An arginine near the end of a helix stands out on this target, the PAS domain S-box protein of Pseudomonas viridiflava, because all three heavy-chain loops of the starting antibody Fv converge on it.

Target sequence: LQLSEEKFAKAFHASPDGLTISRVRDGVILEVNEGFSRITGYTEKQCLERSTLDLGIWADLSERQAVIEHIKRHGSVHEFRTRIRGSEGNIRLCELSAHPVLIDGEGCLLTISRDVT

Starting Fv: VH: DVQLQESGPSLVKPSQTLSLTCSVTGDSVTSDAWSWIRKFPGNRLEYMGFVLVGGNTVYNPSLKSRISITRDTSKNQYYLDLNSVTTEDTATYYCANTDLDYWGQGTLVTVSA VL: DIVLTQSPATLSVTPGNSVSLSCRASQSYIADNHWYQQKSHESPRLLIKYASTLESGIPSRFSGSGSGTDFTLSINSVETEDFGMYFCQQQSFYDLTFGGGTKLEIK

Structures and outcomes here are computed rather than measured, with each mutation's effect inferred from a predicted interface. Binder residues carry H: or L: for the heavy or light chain, and target residues have no prefix. Numbering runs sequentially along each chain, following no antibody scheme.

The arginine, Arg73, shares its helix with Arg64, Gln65, Ile68, Glu69, Ile71 and Lys72. Nearby are a loop of Val24, Arg25 and Asp26, and strands bearing Pro100, Val101, Leu102 and Gly107.

## Design 1

Is the starting Fv predicted to bind worse after H: aspartate 99 to methionine, L: serine 92 to asparagine and L: tyrosine 94 to phenylalanine? No, it is predicted to bind better, and all three are kept.

H:Asp99 formed salt bridges with Lys72 and Arg73, whereas H:Met99 rests against Glu69. L:Phe94 meets Lys72 and Gly75, where tyrosine only grazed Ile71 and Gly75, and L:Asn92 keeps serine's contact with Val24. Removing a negative charge near Glu69 may help, but no mutation is isolated.

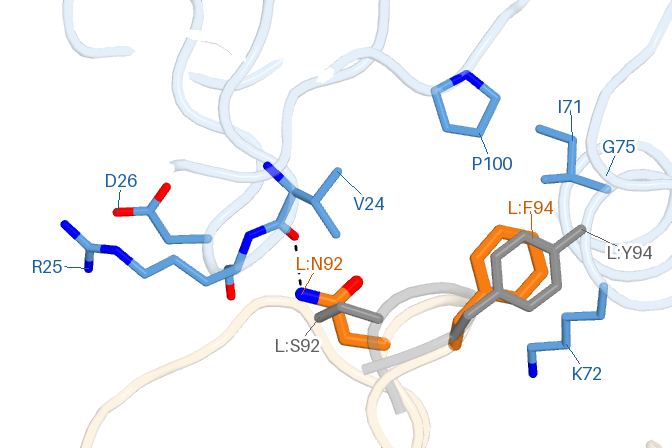
L: tyrosine 94 to phenylalanine and L: serine 92 to asparagine, with old side chains gray, new ones orange, and target residues including Val24 and Lys72 blue. Only one of the repeated predictions is pictured each time, with dashes for its possible hydrogen bonds; the text follows the consensus of the predictions, so the two can differ.

## Design 2

Does modelled binding go down after H: aspartate 32 to arginine and L: phenylalanine 94 to tyrosine? Yes, it falls far below design 1.

No reliable pose emerges. H:Asp32 had paired with Arg73, so arginine there probably brings like charges together. Restoring the hydroxyl where L:Phe94 met Lys72 and Gly75 may also contribute.

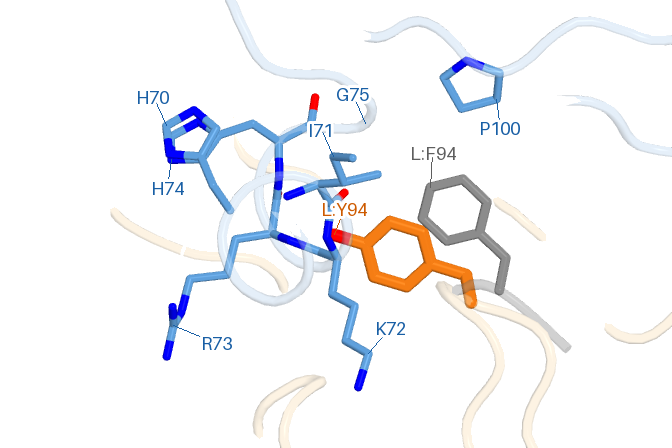
L: phenylalanine 94 to tyrosine near Lys72 and Gly75, laid onto the earlier pose.

## Design 3

Do L: aspartate 32 to serine and L: tyrosine 50 to phenylalanine cost predicted affinity? Yes, a great deal relative to design 1.

Serine lacks the charge that paired with Lys72, and phenylalanine lacks the hydroxyl for bonding to Glu69. Either loss could matter, though the variant cannot be placed with confidence.

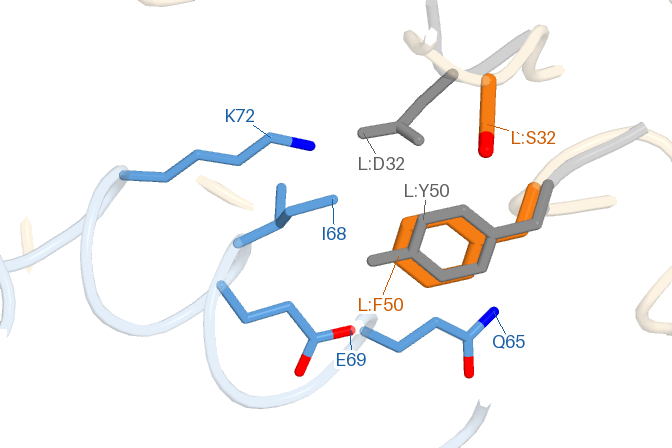
L: tyrosine 50 to phenylalanine and L: aspartate 32 to serine near Glu69 and Lys72, laid onto the earlier pose.

## Design 4

Are H: leucine 52 to aspartate, L: isoleucine 30 to leucine and L: tyrosine 50 to methionine favourable together? No, predicted binding is worse than in design 1.

The pose shifts. H:Asp52 touches Gly75 instead of Arg73, and L:Leu30 trades Arg25, Asp26 and Leu53 for a backbone hydrogen bond to Lys72. L:Met50 holds neither Gln65 nor Glu69. The new contacts apparently fail to repay these losses.

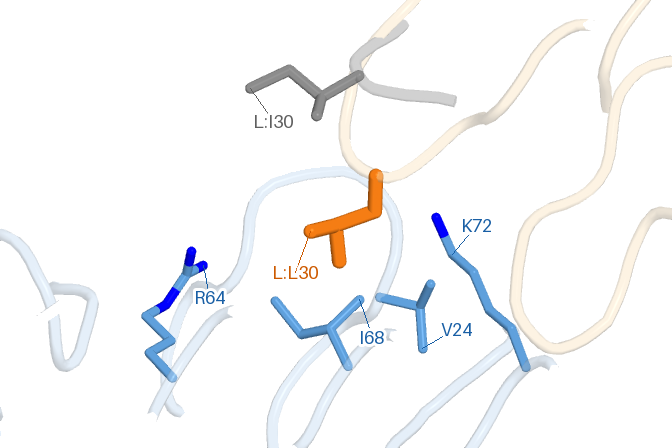
L: isoleucine 30 to leucine near Ile68 and Lys72, with the old binder laid onto the new pose.

## Design 5

Is the Fv expected to bind worse than design 1 after H: valine 53 to proline? Yes, far worse.

H:Val53 lay against Arg73 and His74, and its backbone hydrogen-bonded to that of Arg73. Proline is rigid and has no amide hydrogen, so it probably disrupts a bond this pose needs. No dependable structure confirms that.

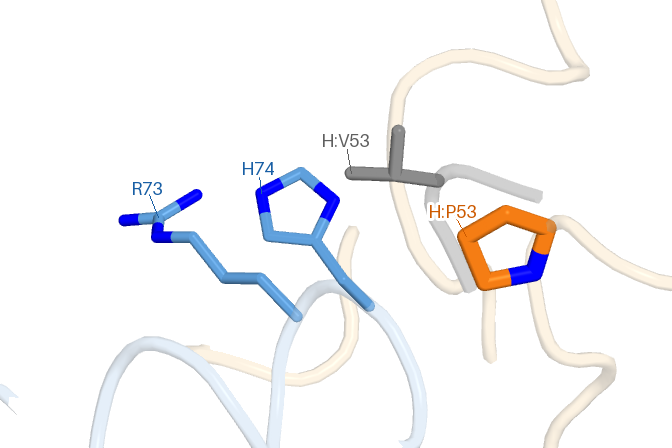
H: valine 53 to proline beside Arg73 and His74.

## Design 6

Does modelled binding drop after H: alanine 33 to glycine and H: asparagine 56 to phenylalanine? No, it rises greatly, making this the best design so far.

H:Asn56 had no lasting contact, but H:Phe56 in CDR-H2 covers Pro100, Val101, Leu102 and Gly107, a nonpolar patch that should suit an aromatic ring. H:Ala33 leaned on Arg73, which glycine only brushes. The pose shifts, H:Val53 loses its backbone bond, and H:Met99 and H:Asp101 engage Arg73.

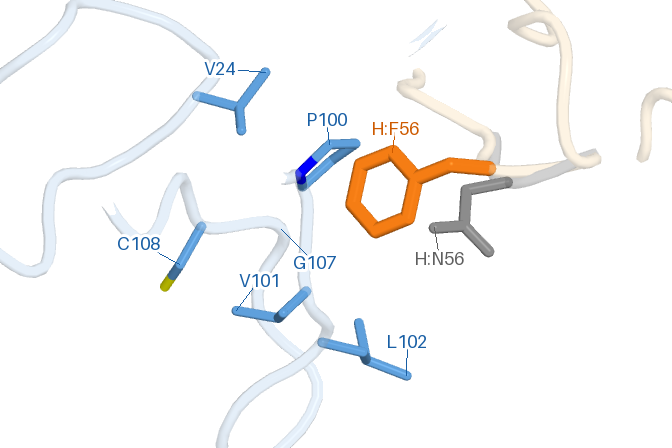
H: asparagine 56 to phenylalanine near Pro100, Val101 and Leu102, with the old binder laid onto the new pose.

## Design 7

Does H: aspartate 32 to asparagine cost predicted affinity? No, it is about preserved, and design 6 stands.

The neutral amide scarcely reaches Arg73, which loses its salt bridges with both H:Asp32 and H:Asp101. These pairs seem to add little here, perhaps because water competes for the charges.

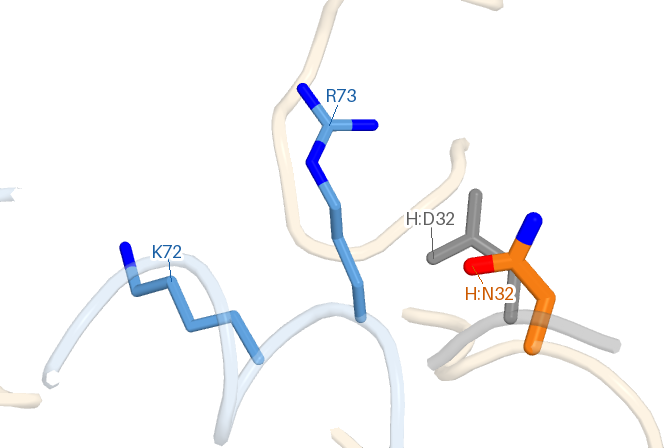
H: aspartate 32 to asparagine beside Lys72 and Arg73.

## Design 8

Are H: valine 58 to glycine and H: threonine 98 to serine favourable? They are predicted to be neutral, and neither is kept.

Glycine gives up valine's contact with Val24. Serine still touches Lys72 and adds a hydrogen bond to its backbone, so loss and gain may cancel.

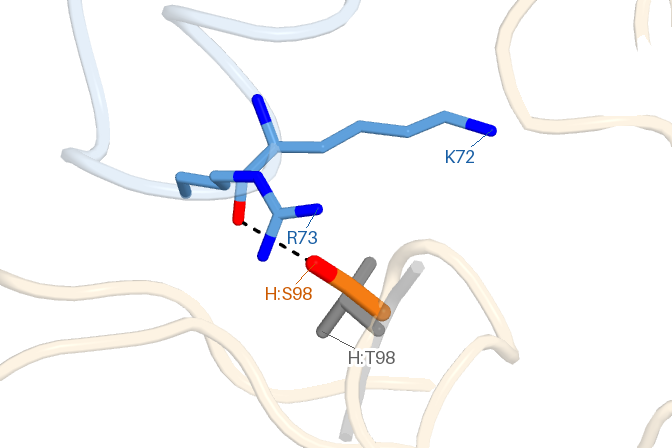
H: threonine 98 to serine beside Lys72 and Arg73.

## Design 9

Does L: phenylalanine 93 to asparagine make a worse binder? No, predicted binding is about the same, so design 6 stays.

This CDR-L3 ring touched Val24, Asp26, Gly27, Ile68 and Leu109. Asparagine instead hydrogen-bonds to Arg64 and the Asp26 backbone, suggesting that this mixed surface accepts polar bonds in place of packing.

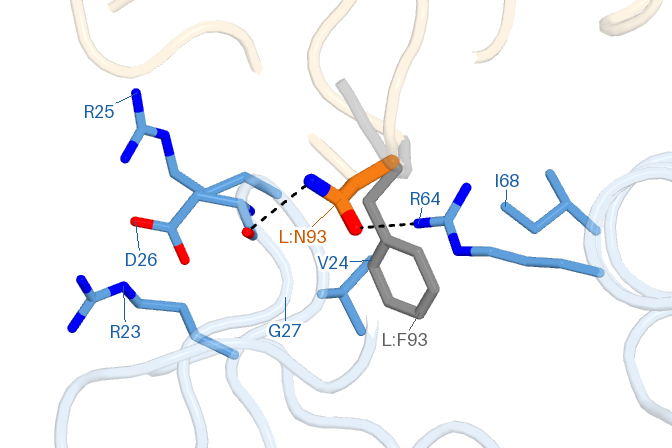
L: phenylalanine 93 to asparagine near Asp26 and Arg64.

## Design 10

Does modelled binding go down when H: valine 53 to proline is made in design 6? No, it stays level, and the mutation is not kept.

Valine touched only His74, while proline also reaches Arg73 and Gly75. The backbone bond at stake in design 5 is already gone, which probably explains why the same mutation is now tolerated.

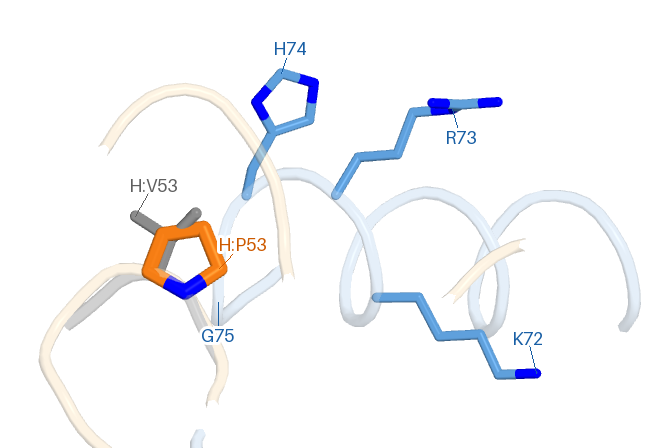
H: valine 53 to proline beside Arg73, His74 and Gly75.

## Design 11

Is predicted affinity lost with H: aspartate 32 to asparagine, H: methionine 99 to aspartate and L: isoleucine 30 to tyrosine? Yes, it falls below design 6.

H:Met99 in CDR-H3 spanned Glu69, Lys72 and Arg73. Aspartate pairs only with Arg73, which loses its bridges to H:Asp32 and H:Asp101. Since H:Asn32 was harmless alone and neither L:Ile30 nor L:Tyr30 holds the target, losing methionine is the likeliest cause.

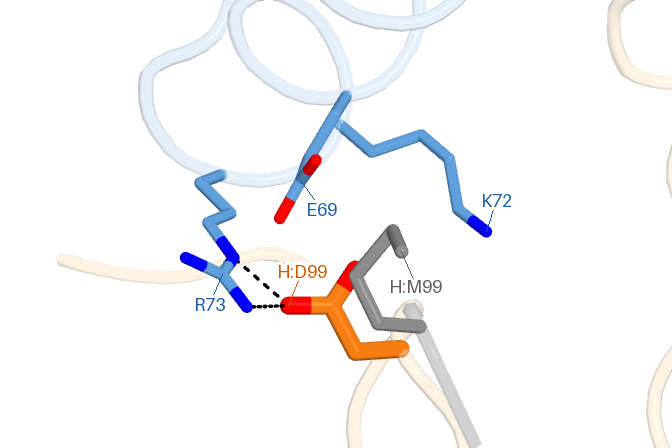
H: methionine 99 to aspartate near Glu69, Lys72 and Arg73.

## Design 12

Is H: phenylalanine 56 to serine favourable? No, it is predicted to be strongly unfavourable against design 6.

Small, polar serine leaves the Pro100 patch uncovered, and the pose shifts, restoring the old backbone bond between H:Val53 and Arg73. This lone mutation supports the ring as a main source of design 6's gain.

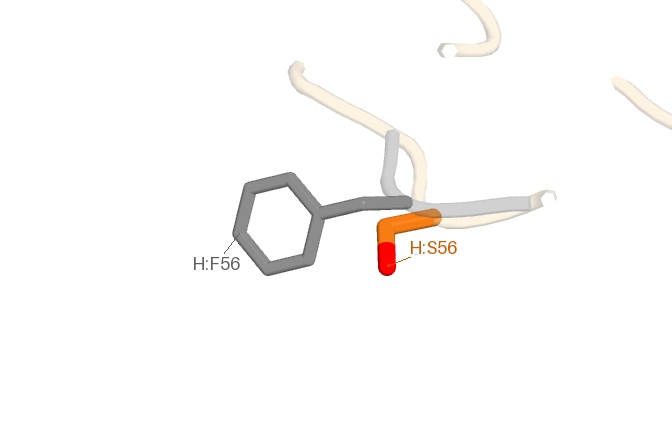
H: phenylalanine 56 to serine, with the old binder laid onto the new pose and no target residue near enough to draw.

## Design 13

Is the Fv expected to bind worse after L: asparagine 92 to leucine? No, about the same, and design 6 remains.

Both side chains lie against Asp26, so that contact apparently needs no amide.

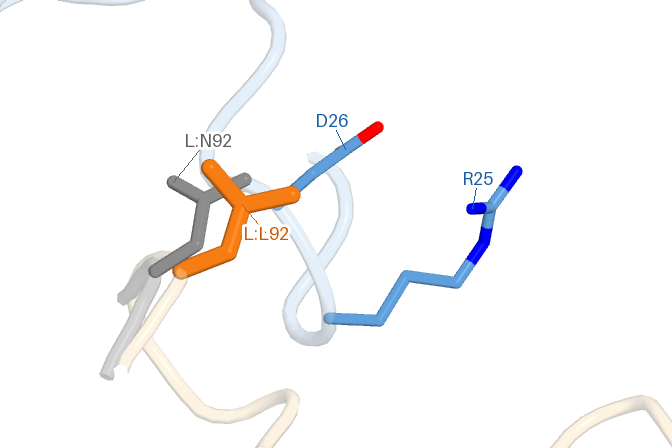
L: asparagine 92 to leucine beside Arg25 and Asp26.

## Design 14

Does modelled binding fall after L: glutamine 91 to tryptophan and L: aspartate 95 to tryptophan? Yes, far below design 6.

L:Gln91's hydrogen bond to Lys72 becomes simple packing, and L:Trp95 loses aspartate's contact and backbone bond with Arg25. The pose shifts, pulling H:Phe56 off Pro100 and Val101. One or both tryptophans may be too bulky for the previous arrangement.

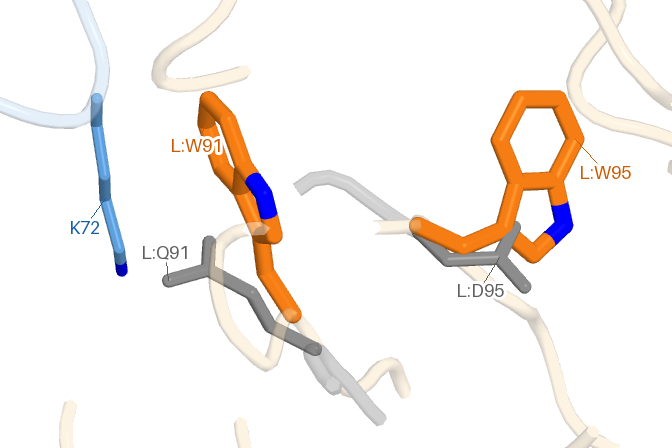
L: glutamine 91 to tryptophan and L: aspartate 95 to tryptophan with Lys72, the old binder laid onto the new pose.

## Design 15

Do H: leucine 52 to isoleucine, L: tyrosine 50 to phenylalanine and L: leucine 96 to isoleucine cost predicted affinity? Yes, the loss from design 6 is large.

Both isoleucines keep the leucines' contacts, H:Ile52 with Lys72 and Gly75 and L:Ile96 faintly with Lys72. L:Phe50 retains Gln65 but releases Glu69, and L:Asp32 loses its salt bridge with Arg64. The missing hydroxyl is a plausible cause, as in design 3, although it is not isolated.

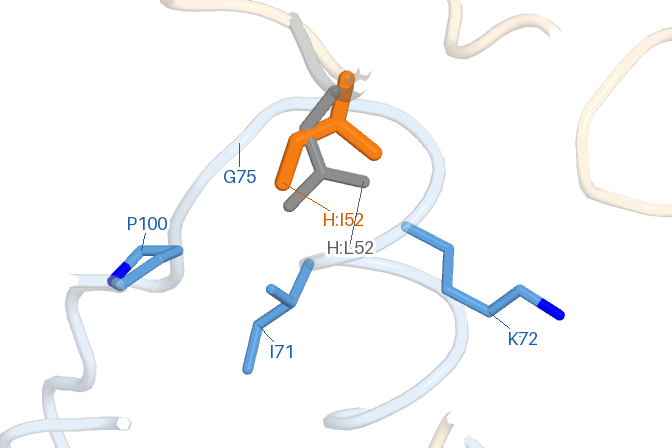
H: leucine 52 to isoleucine near Lys72 and Gly75.

## Design 16

Are H: phenylalanine 56 to tyrosine, L: tyrosine 29 to phenylalanine and L: phenylalanine 94 to tyrosine favourable? No, predicted binding is far worse than in design 6.

In a shifted pose, H:Tyr56 leaves the Pro100 patch, and L:Tyr94 loses Val24, Arg25, Ile68, Ile71 and Lys72. Neither L:Tyr29 nor L:Phe29 makes stable contact. Burying a hydroxyl without a partner is costly, which may explain why these nonpolar surfaces shed the tyrosines.

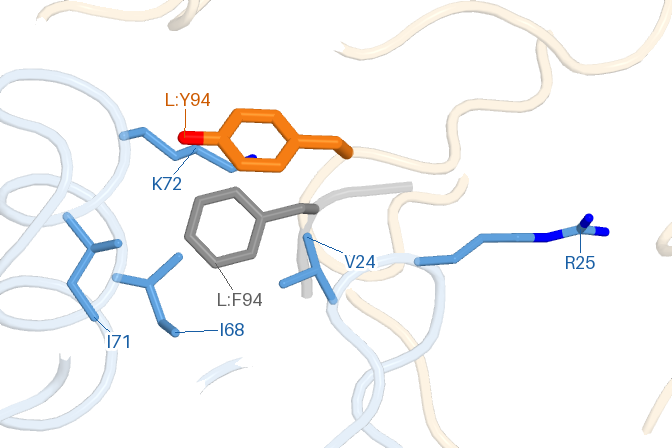
L: phenylalanine 94 to tyrosine with Val24, Ile68 and Ile71.

## Design 17

Do H: valine 53 to proline, H: threonine 98 to serine and L: phenylalanine 93 to asparagine make a worse binder? No, predicted binding roughly matches design 6, which is retained.

As before, proline adds Arg73 and Gly75, serine bonds to the Lys72 backbone, and asparagine swaps ring packing for bonds to Asp26 and Arg64. Combining tolerated mutations need not yield a gain, even with extra hydrogen bonds.

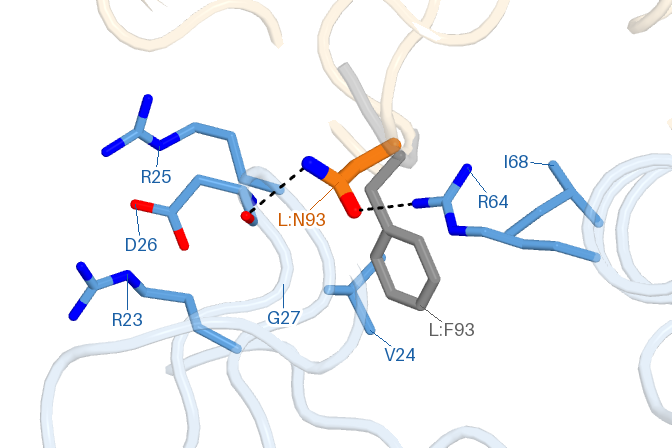
L: phenylalanine 93 to asparagine near Val24, Asp26 and Arg64.

## Design 18

Does modelled binding go down after H: valine 58 to leucine? No, it rises above design 6, and the mutation is kept.

Valine touched Val24, whereas the longer leucine reaches Arg25, probably along the nonpolar part of its side chain. Backbone hydrogen bonds form from H:Tyr59 to Arg25 and from H:Gly33 to Lys72, and H:Phe56 gains Val24. These apparently outweigh L:Phe94's lost backbone bond with Arg25.

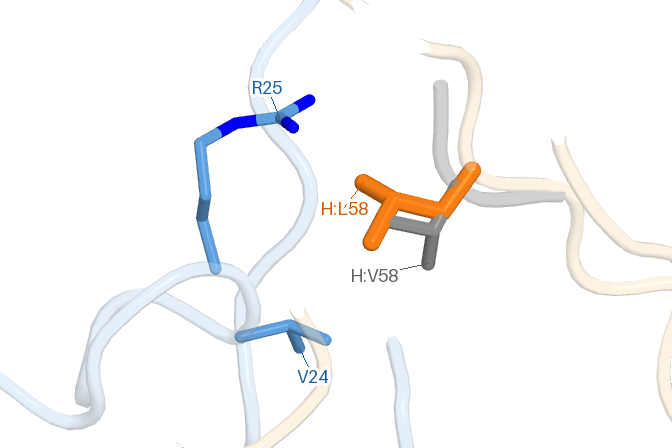
H: valine 58 to leucine beside Val24 and Arg25.

## What the predictions favour

Design 18 is the best overall and is predicted to bind far better than the start. It carries H:Gly33, H:Phe56, H:Leu58, H:Met99, L:Asn92 and L:Phe94, and its interface is modelled with confidence.

Final Fv: VH: DVQLQESGPSLVKPSQTLSLTCSVTGDSVTSDGWSWIRKFPGNRLEYMGFVLVGGFTLYNPSLKSRISITRDTSKNQYYLDLNSVTTEDTATYYCANTMLDYWGQGTLVTVSA VL: DIVLTQSPATLSVTPGNSVSLSCRASQSYIADNHWYQQKSHESPRLLIKYASTLESGIPSRFSGSGSGTDFTLSINSVETEDFGMYFCQQQNFFDLTFGGGTKLEIK

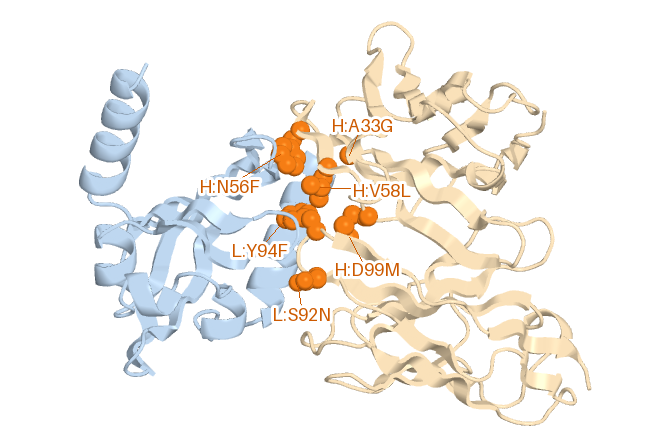
The whole final complex, with the target pale blue, the binder pale orange and side chains that differ from the start as orange spheres.

The predictions favour nonpolar side chains at H:Phe56, over the Pro100 patch, and H:Leu58, against Arg25, both supported by single mutations. Combined mutations suggest keeping L:Phe94 among Val24, Ile68 and Ile71, and the flexible, uncharged H:Met99 across Glu69, Lys72 and Arg73. They also point to polar partners: L:Tyr50 for Glu69, L:Gln91 for Lys72, L:Asp32 for Arg64 and L:Asp95 for Arg25.

In the pose of design 6, H:Asp32, H:Val53, H:Thr98, L:Asn92 and L:Phe93 tolerate the replacements tried. The predictions disfavour a small polar residue in place of H:Phe56. Less certainly, they favour avoiding hydroxyls on H:Phe56 and L:Phe94, loss of the L:Tyr50 hydroxyl, positive charge facing Arg73, and tryptophans in place of L:Gln91 and L:Asp95.